The target is a bacterial nucleotidyltransferase substrate-binding protein.

Target sequence: MRKSEVVLKIQAFERALERLKEAVERAVDDLDKDGVIQRFEFTVELLWKTLKAVLEYHGVECYSPRNCIKEAFKANLIDDDEIIFDMLEDRNLSSHVYSKEMSEKIFERIKNVYLEYLERLDLRARL

Starting minibinder sequence: DLSLRQEFELLIAILRSEIEKSPSKRERLQAYIDQLEFILAAAAAAGGGVDDEKSANYEQYEDAYLRIFNQADDVILSNQ

The predicted pose of the binder on its target:
């Protein structure tokens, strides 16, 4: 994979993360919170695909979200794979969310836990 | 860092290259190229292009770009 293609993926992830941060800051009602969850789902998808691209640039192949996260942790691209596994679980739950209580808990984890961790990632430094 | 317009243009170039590699994906990937080119043209007609961060539409250009990026990447990664 060319370096420019990996940089593009990293930039797309960074844009998605900034949009997620802004959505969290502006969220007031239930419609706003649903929008945050949708942006979170998208951001998590971009994260593992970006980790895959960075790993492949360095000659490491991975084939699934879980495998790519494990390989990224092994390669020190990320320092905590468990939090990203939790993000994947919440993304899966949000696709099948049937209650307001569940949606609220996912929103609170995005706001109070996930956003802080995602903001600490510096994937450009690893190219 | 790339501007949003430069990201659009690079993504279009990548998708064209992917079509050459995997002709069976042509219709799906070309549809995304067409959407990206439409947005670029519409933004230019509106006066500032996609890079006009002061535009009321800038957030919409970013959102559309990111949605298309992820959807096109799903097609690239598919076992088709």
């Amino acid at each position: 994979m060319r370096k420019s293609e990996v940089v593009l993926k990293i930039q797309a992830f960074e844009r998605a993360l900034e949009r997620l941060k802004e959505a969290v800051e502006r969220a007031v009602d239930d419609l706003d919170k649903d929008g945050v969850i949708q942006r979170f789902e998208f951001t998590v998808e971009l994260l593992w695909k970006t980790l895959k691209a960075v790993l492949e640039y360095h000659g490491v192949e991975c084939y699934s979200p879980r495998n790519c996260i494990k390989e990224a942790f092994k390669a020190n691209l990320i320092d905590d794979d468990e939090i990203i596994f939790d993000m994947l679980e919440d993304r899966n739950l949000s696709s099948h969310v049937y209650s307001k209580e569940m949606s609220e808990k996912i929103f609170e984890r995005i706001k109070n836990v996930y956003l802080e961790y995602l903001e600490r990632l510096d994937l450009r430094a690893r190219l | 860092d790339l501007s949003l317009r430069q990201e659009f243009e690079l993504l279009i170039a990548i998708l064209r290259s992917e079509i050459e590699k995997s002709p069976s994906k042509r219709e799906r990937l070309q549809a995304y190229i067409d959407q990206l080119e439409f947005i670029l043209a519409a933004a230019a007609a509106a006066g500032g292009g996609v890079d006009d961060e002061k535009s009321a539409n800038y957030e919409q250009y970013e959102d559309a770009y990111l949605r298309i990026f992820n959807q096109a990447d799903d097609v690239i990664l598919s076992n088709q």

All structures and outcomes described here were predicted by computer, and none was checked in the laboratory.

The first mutant changed the binder's L to M at position 2, and predicted affinity increased. This position lies in the loop before helix 1. L2 had rested against the target's Q11 and made a backbone hydrogen bond to it. M2 kept both interactions and also reached the target's V7 and L8. Methionine is longer and more flexible than leucine, which probably let it cover more of this hydrophobic patch. The mutation was carried forward.

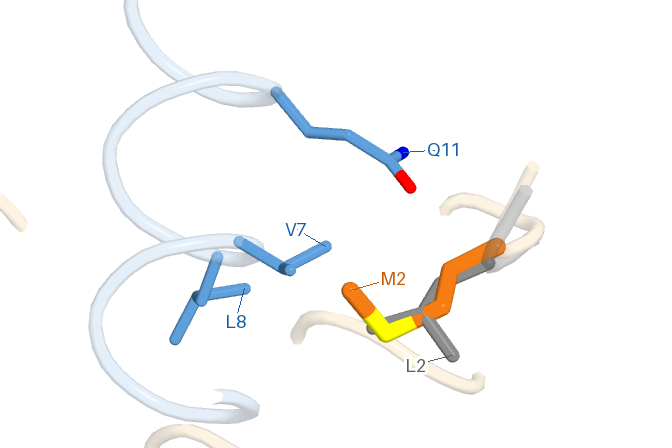
L to M at binder position 2, with the old side chain in gray, the new one in orange and the target's V7, L8 and Q11 in blue. The close-ups each come from a single predicted structure, whose polar contacts are dashed; only those that persist from model to model count as bonds in the text.

With E to M at position 7, in helix 1, the mutant fell far behind the best design so far in the prediction. E7 had lain against the target's L8, Q11 and R15, forming a hydrogen bond with Q11 and a salt bridge with R15. Methionine cannot replace those polar interactions, and M7 turned up beside a different set of target residues, F42, E45 and L46. The binder's L4 and L11 also lost their contacts with the target. The glutamate seems to have helped hold helix 1 in place, and it was retained.

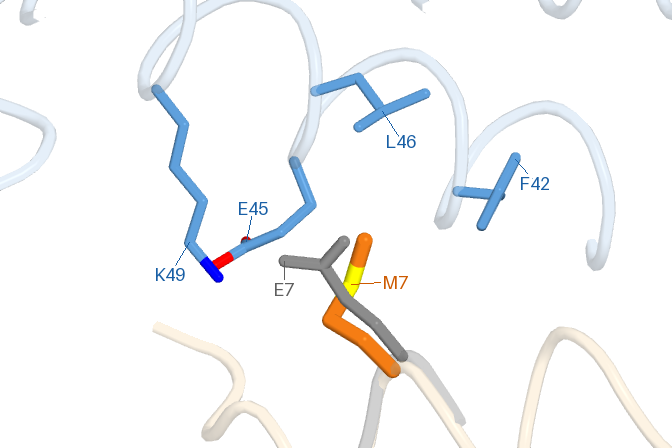
E to M at binder position 7, with the old binder laid onto the new pose and the target's F42, E45, L46 and K49 drawn.

Changing E to I at position 62, in helix 3, gave a better predicted binder. E62 had formed salt bridges with the target's R15 and R19 while lying against their side chains. I62 kept the close packing without the charge. Nearby, the binder's E59 and D63 picked up salt bridges with R19, although its Y58 lost a hydrogen bond to R15. Arginine has a hydrocarbon stalk beneath its charged tip, so a plausible reading is that isoleucine covered the stalks while neighboring acids took over the pairing with R19. This mutant became the best design so far.

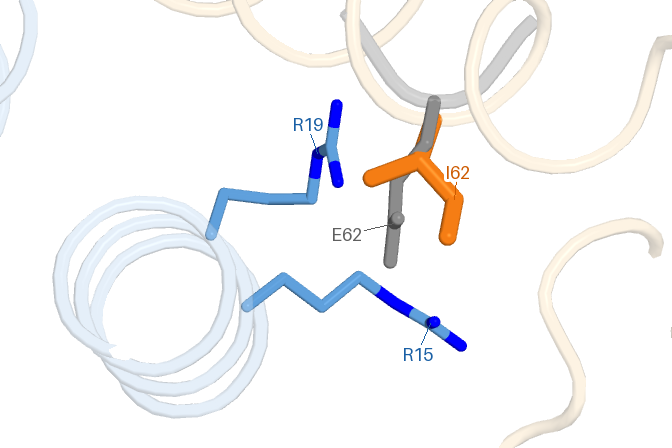
E to I at binder position 62, shown with the target's R15 and R19.

The next mutant combined D to S at position 1 with E to P at position 59, and it came out ahead in the prediction. In the opening loop, D1 had made a salt bridge with the target's R124, whereas S1 only grazed Q11 and R124. In helix 3, E59 had paired with the target's R19 and R26 but had also sat near the like-charged E22. P59 merely brushed R19, and the binder's N70 gained a hydrogen bond to the target's E45. Relief of repulsion or a stiffer backbone may have outweighed the lost salt bridges, but neither mutation was tried alone, so neither can take the credit. Both were carried forward.

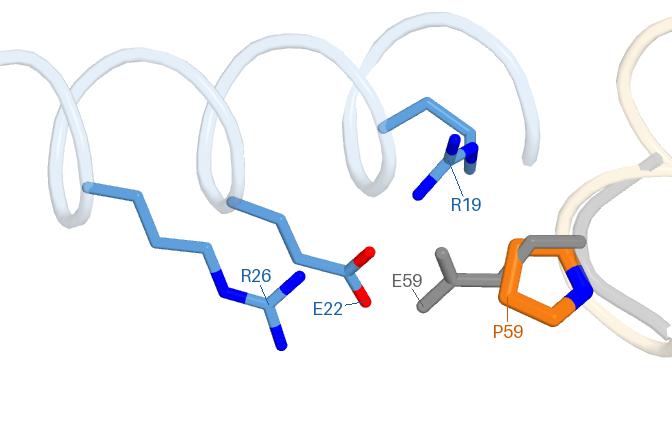
E to P at binder position 59, shown with the target's R19, E22 and R26.

Predicted affinity decreased sharply with D to W at position 63, in helix 3. D63 had formed salt bridges with the target's R19 and R39. W63 lay against these arginines and F42, but could not balance their charge. The binder also lost the contact of I62 with the target's R15 and the hydrogen bond from N70 to the target's E45. The bulky ring probably disturbed the seating of the helix as well as removing the charge pairing, and the mutation was dropped.

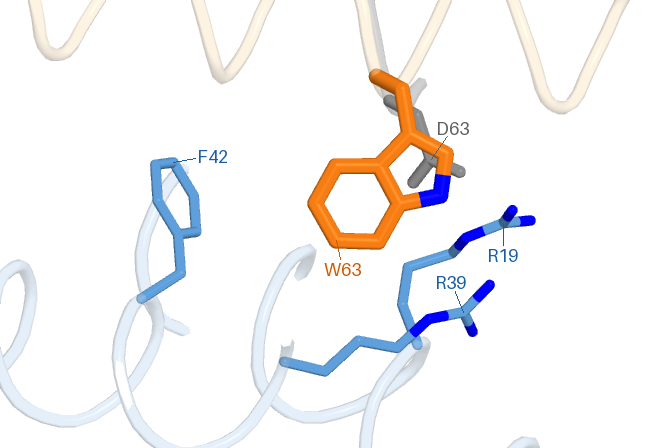
D to W at binder position 63, shown with the target's R19, R39 and F42.

L to E at position 4, in helix 1, produced a much poorer predicted binder. L4 had leaned on the target's R15, and E4 formed a salt bridge with it instead. The binder's L77 gained a contact with the target's K49, but closer to the mutation, M2 lost its hold on the target's V7, and both M2 and E7 lost their hydrogen bonds to the target's Q11. An exposed salt bridge competes with water, and this one apparently did not make up for the leucine's fit and the contacts around it. L4 stayed.

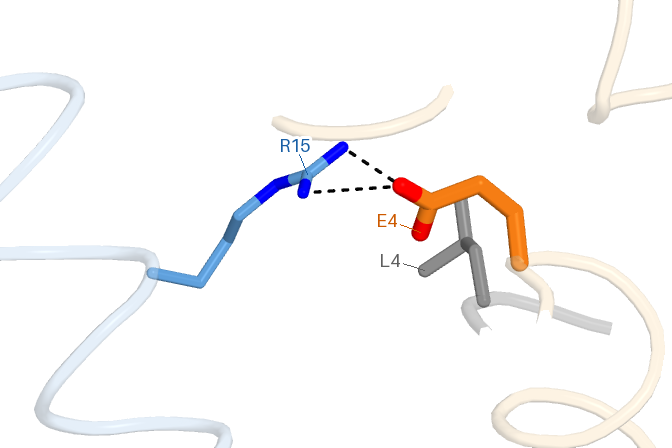
L to E at binder position 4, shown with the target's R15.

A mutant with I to M at position 62 came out behind in the prediction. M62 touched the target's R15 and R19 just as I62 had, and the binder's Y58 even regained its hydrogen bond to R15. The contacts therefore do not explain the decrease. One possibility is that the compact, branched isoleucine gave up less freedom of movement when it settled against the arginines. The best design so far kept I62.

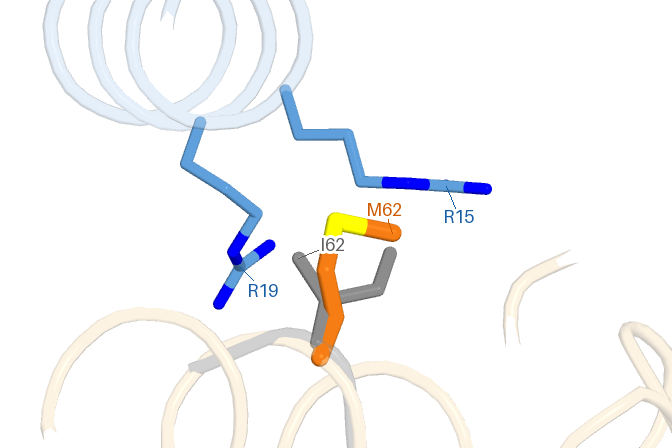
I to M at binder position 62, shown with the target's R15 and R19.

When L to T at position 11 was paired with D to N at position 73, predicted affinity decreased greatly. In helix 1, L11 had made a hydrophobic contact with the target's L8, and in helix 3, D73 had made a salt bridge with the target's K9. The mutant could not be placed reliably on the target, so its contacts are unknown. Threonine offers less hydrophobic surface and asparagine has no charge, and either change or both could have been responsible. Neither was kept.

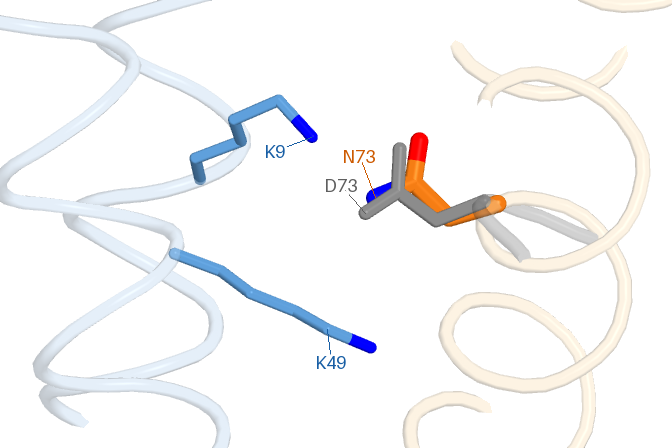
D to N at binder position 73, with the mutant laid onto the earlier design's pose and the target's K9 and K49 drawn.

D to E at position 63 left the design far behind in the prediction. The salt bridges that D63 had made with the target's R19 and R39 could not be assessed for E63, because the position of the whole binder became uncertain. Glutamate carries the same charge as aspartate on a side chain that is one carbon longer. Together with the tryptophan result, this suggests that the site needed a negative charge at a particular distance from the helix. The aspartate was retained.

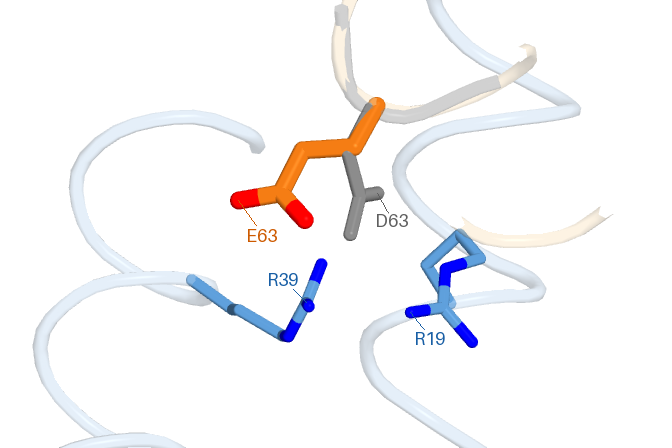
D to E at binder position 63, with the mutant laid onto the earlier design's pose and the target's R19 and R39 drawn.

The mutant carrying I to S at position 14 and D to H at position 73 was a far poorer predicted binder. I14, in helix 1, had rested against the target's E5, while D73 had paired with the target's K9. No dependable binding arrangement emerged for the mutant. Serine is small and polar, and histidine cannot offer lysine a negative charge, so both interactions may have suffered. Their separate effects could not be told apart, and both mutations were discarded.

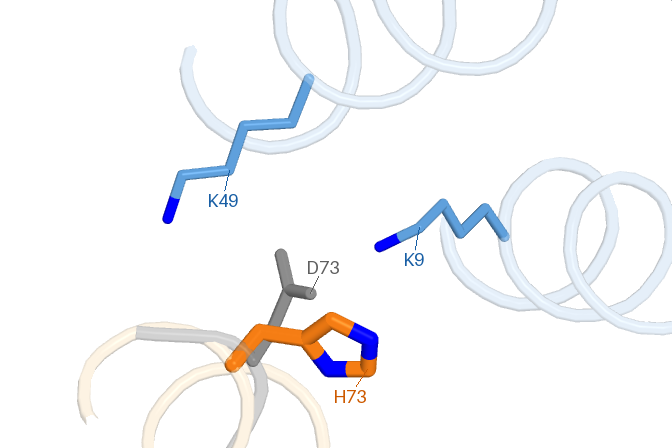
D to H at binder position 73, with the mutant laid onto the earlier design's pose and the target's K9 and K49 drawn.

D to G at position 73, made on its own, brought a large decrease in predicted affinity. The model again gave no trustworthy placement for the binder. Glycine removed the side chain that had paired with the target's K9, and it may also have loosened helix 3. This mutant showed that changing D73 alone could do the damage. Since asparagine, histidine and glycine all lack the negative charge, the lost salt bridge is a reasonable common explanation, and D73 stayed.

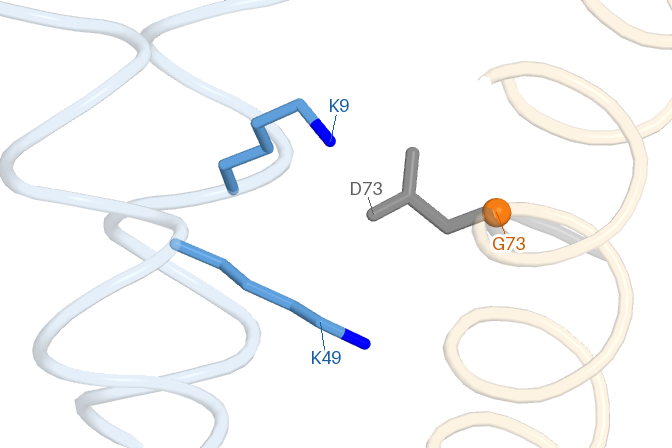
D to G at binder position 73, with the mutant laid onto the earlier design's pose and the target's K9 and K49 drawn.

L to E at position 10 together with I to M at position 14, both in helix 1, came out far behind in the prediction. L10 had covered the target's S4 and L8, and I14 had touched the target's E5. How the mutant would sit on the target was unresolved. A glutamate would be poorly suited to the hydrophobic L8 and might be repelled by E5, but the methionine could also have contributed. The pair was not carried forward.

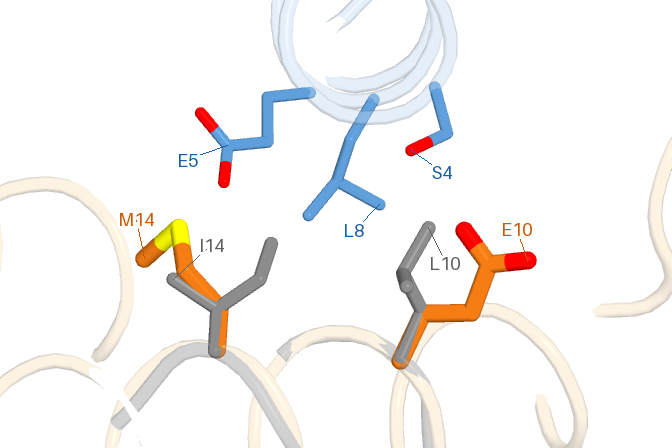
L to E at binder position 10 and I to M at position 14, with the mutant laid onto the earlier design's pose and the target's S4, E5 and L8 drawn.

The single mutation L to Q at position 10 also gave a much poorer predicted binder. Where L10 had sat against the target's S4 and L8, Q10 made only glancing contact with the target's Q38, as the binder moved to a different position. Its M2 lost the contacts with the target's V7 and L8 and the backbone hydrogen bond to Q11. Glutamine is polar but uncharged, so the results at position 10 point to a need for hydrophobic contact, beyond simply avoiding charge. The leucine remained.

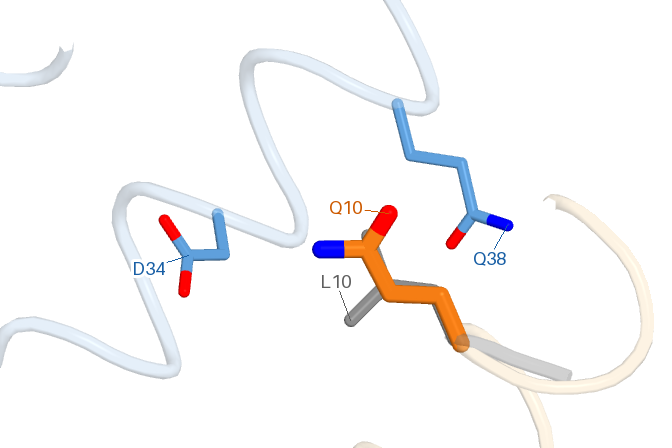
L to Q at binder position 10, with the old binder laid onto the new pose and the target's D34 and Q38 drawn.

Predicted affinity decreased steeply with L to M at position 66, in helix 3. L66 had nestled among the target's A12, R15, A16 and F42. M66 kept the other contacts but no longer touched A12. Small alanines leave a hollow on a helix surface, and the forked end of leucine may have filled it better than the unbranched methionine, although the contacts changed little for so large an effect. L66 was retained.

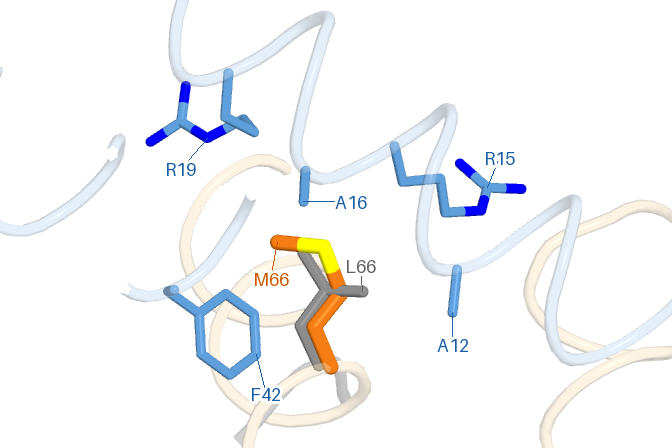
L to M at binder position 66, shown with the target's A12, R15, A16, R19 and F42.

With L to Y at position 4, the mutant came out far behind in the prediction. Y4 lay against the target's R15, as L4 had, and added a hydrogen bond to it. However, the binder's I62 lost its own contact with R15, and N70 lost its hydrogen bond to the target's E45. As with glutamate here, a new polar interaction with R15 came with losses elsewhere. Leucine probably suited the position because it supported the arginine without disturbing other contacts, and it stayed.

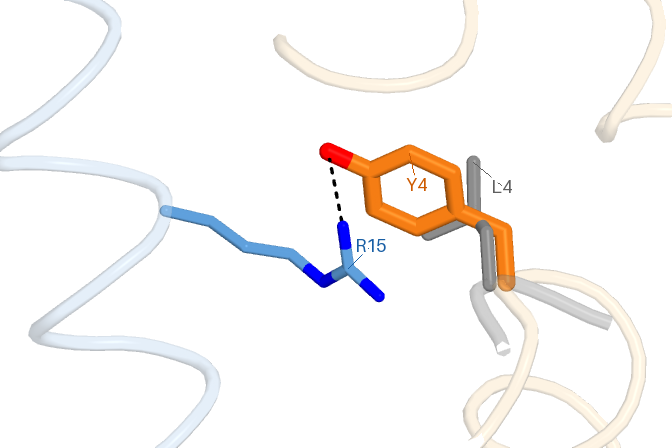
L to Y at binder position 4, shown with the target's R15.

D to Y at position 63 made the design a far poorer predicted binder. The salt bridges with the target's R19 and R39 gave way to faint contact with R19 and Q38. The binder's D73 gained a salt bridge with the target's K49, but I62 slipped off the target's R15, and N70 lost its interactions with the target's E45 and L46. Like tryptophan and glutamate, tyrosine apparently could not stand in for a short acidic side chain, and it was dropped.

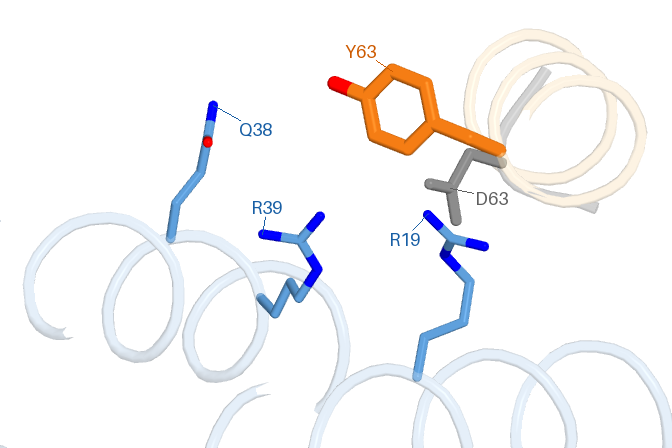
D to Y at binder position 63, shown with the target's R19, Q38 and R39.

Combining Y to L at position 65 with F to H at position 69, both in helix 3, left predicted affinity essentially unchanged. Y65 had only skimmed the target's L8, and L65 made no consistent contact. F69 had touched the target's L8, K9, A12 and L46, while H69 reached only L8 and K9. The contacts do not explain why this reduced coverage cost so little, and one mutation may have offset the other. The best design so far was kept.

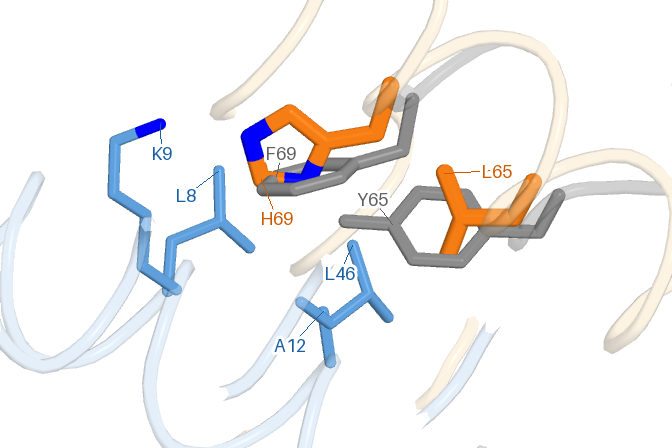
F to H at binder position 69 and Y to L at position 65, shown with the target's L8, K9, A12 and L46.

The best design overall carried D to S at position 1, L to M at position 2, E to P at position 59 and E to I at position 62. It was a far better predicted binder than the starting design, and its interface was modelled with confidence.

Final minibinder sequence: SMSLRQEFELLIAILRSEIEKSPSKRERLQAYIDQLEFILAAAAAAGGGVDDEKSANYPQYIDAYLRIFNQADDVILSNQ

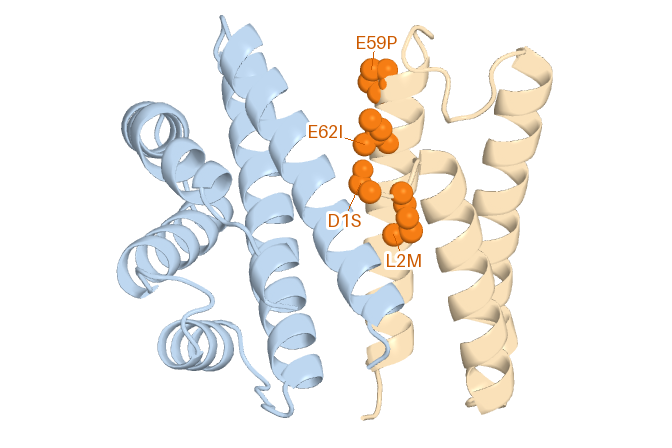
The whole final complex, with the target in pale blue, the binder in pale orange and the side chains that differ from the start as orange spheres.

For this target, the predictions favor a binder that covers the patch around the target's L8 with hydrophobic side chains. Methionine at binder position 2 and leucine at position 10 had the clearest support, while L11 and I14 lined the same face but were only changed in pairs. On helix 3, the predictions favor leucine at position 66, against the target's A12, A16 and F42, and isoleucine at position 62, against the target's R15 and R19. Leucine is also preferred at position 4, beside R15. The binder's F69 and N70 extended the interface toward the target's L46, although N70 was never varied and histidine at position 69 was tolerated alongside leucine at position 65.

Negative charge is favored at particular binder positions: glutamate at 7 for the target's Q11 and R15, aspartate at 63 for its R19 and R39, and aspartate at 73 for its K9. The predictions argue against removing these acids, lengthening the one at 63, making position 10 polar, or substituting methionine at 62 or 66. They also discourage placing an acid beside every target arginine, since at positions 4 and 62 a well-fitting hydrophobic side chain gave the higher predicted affinity.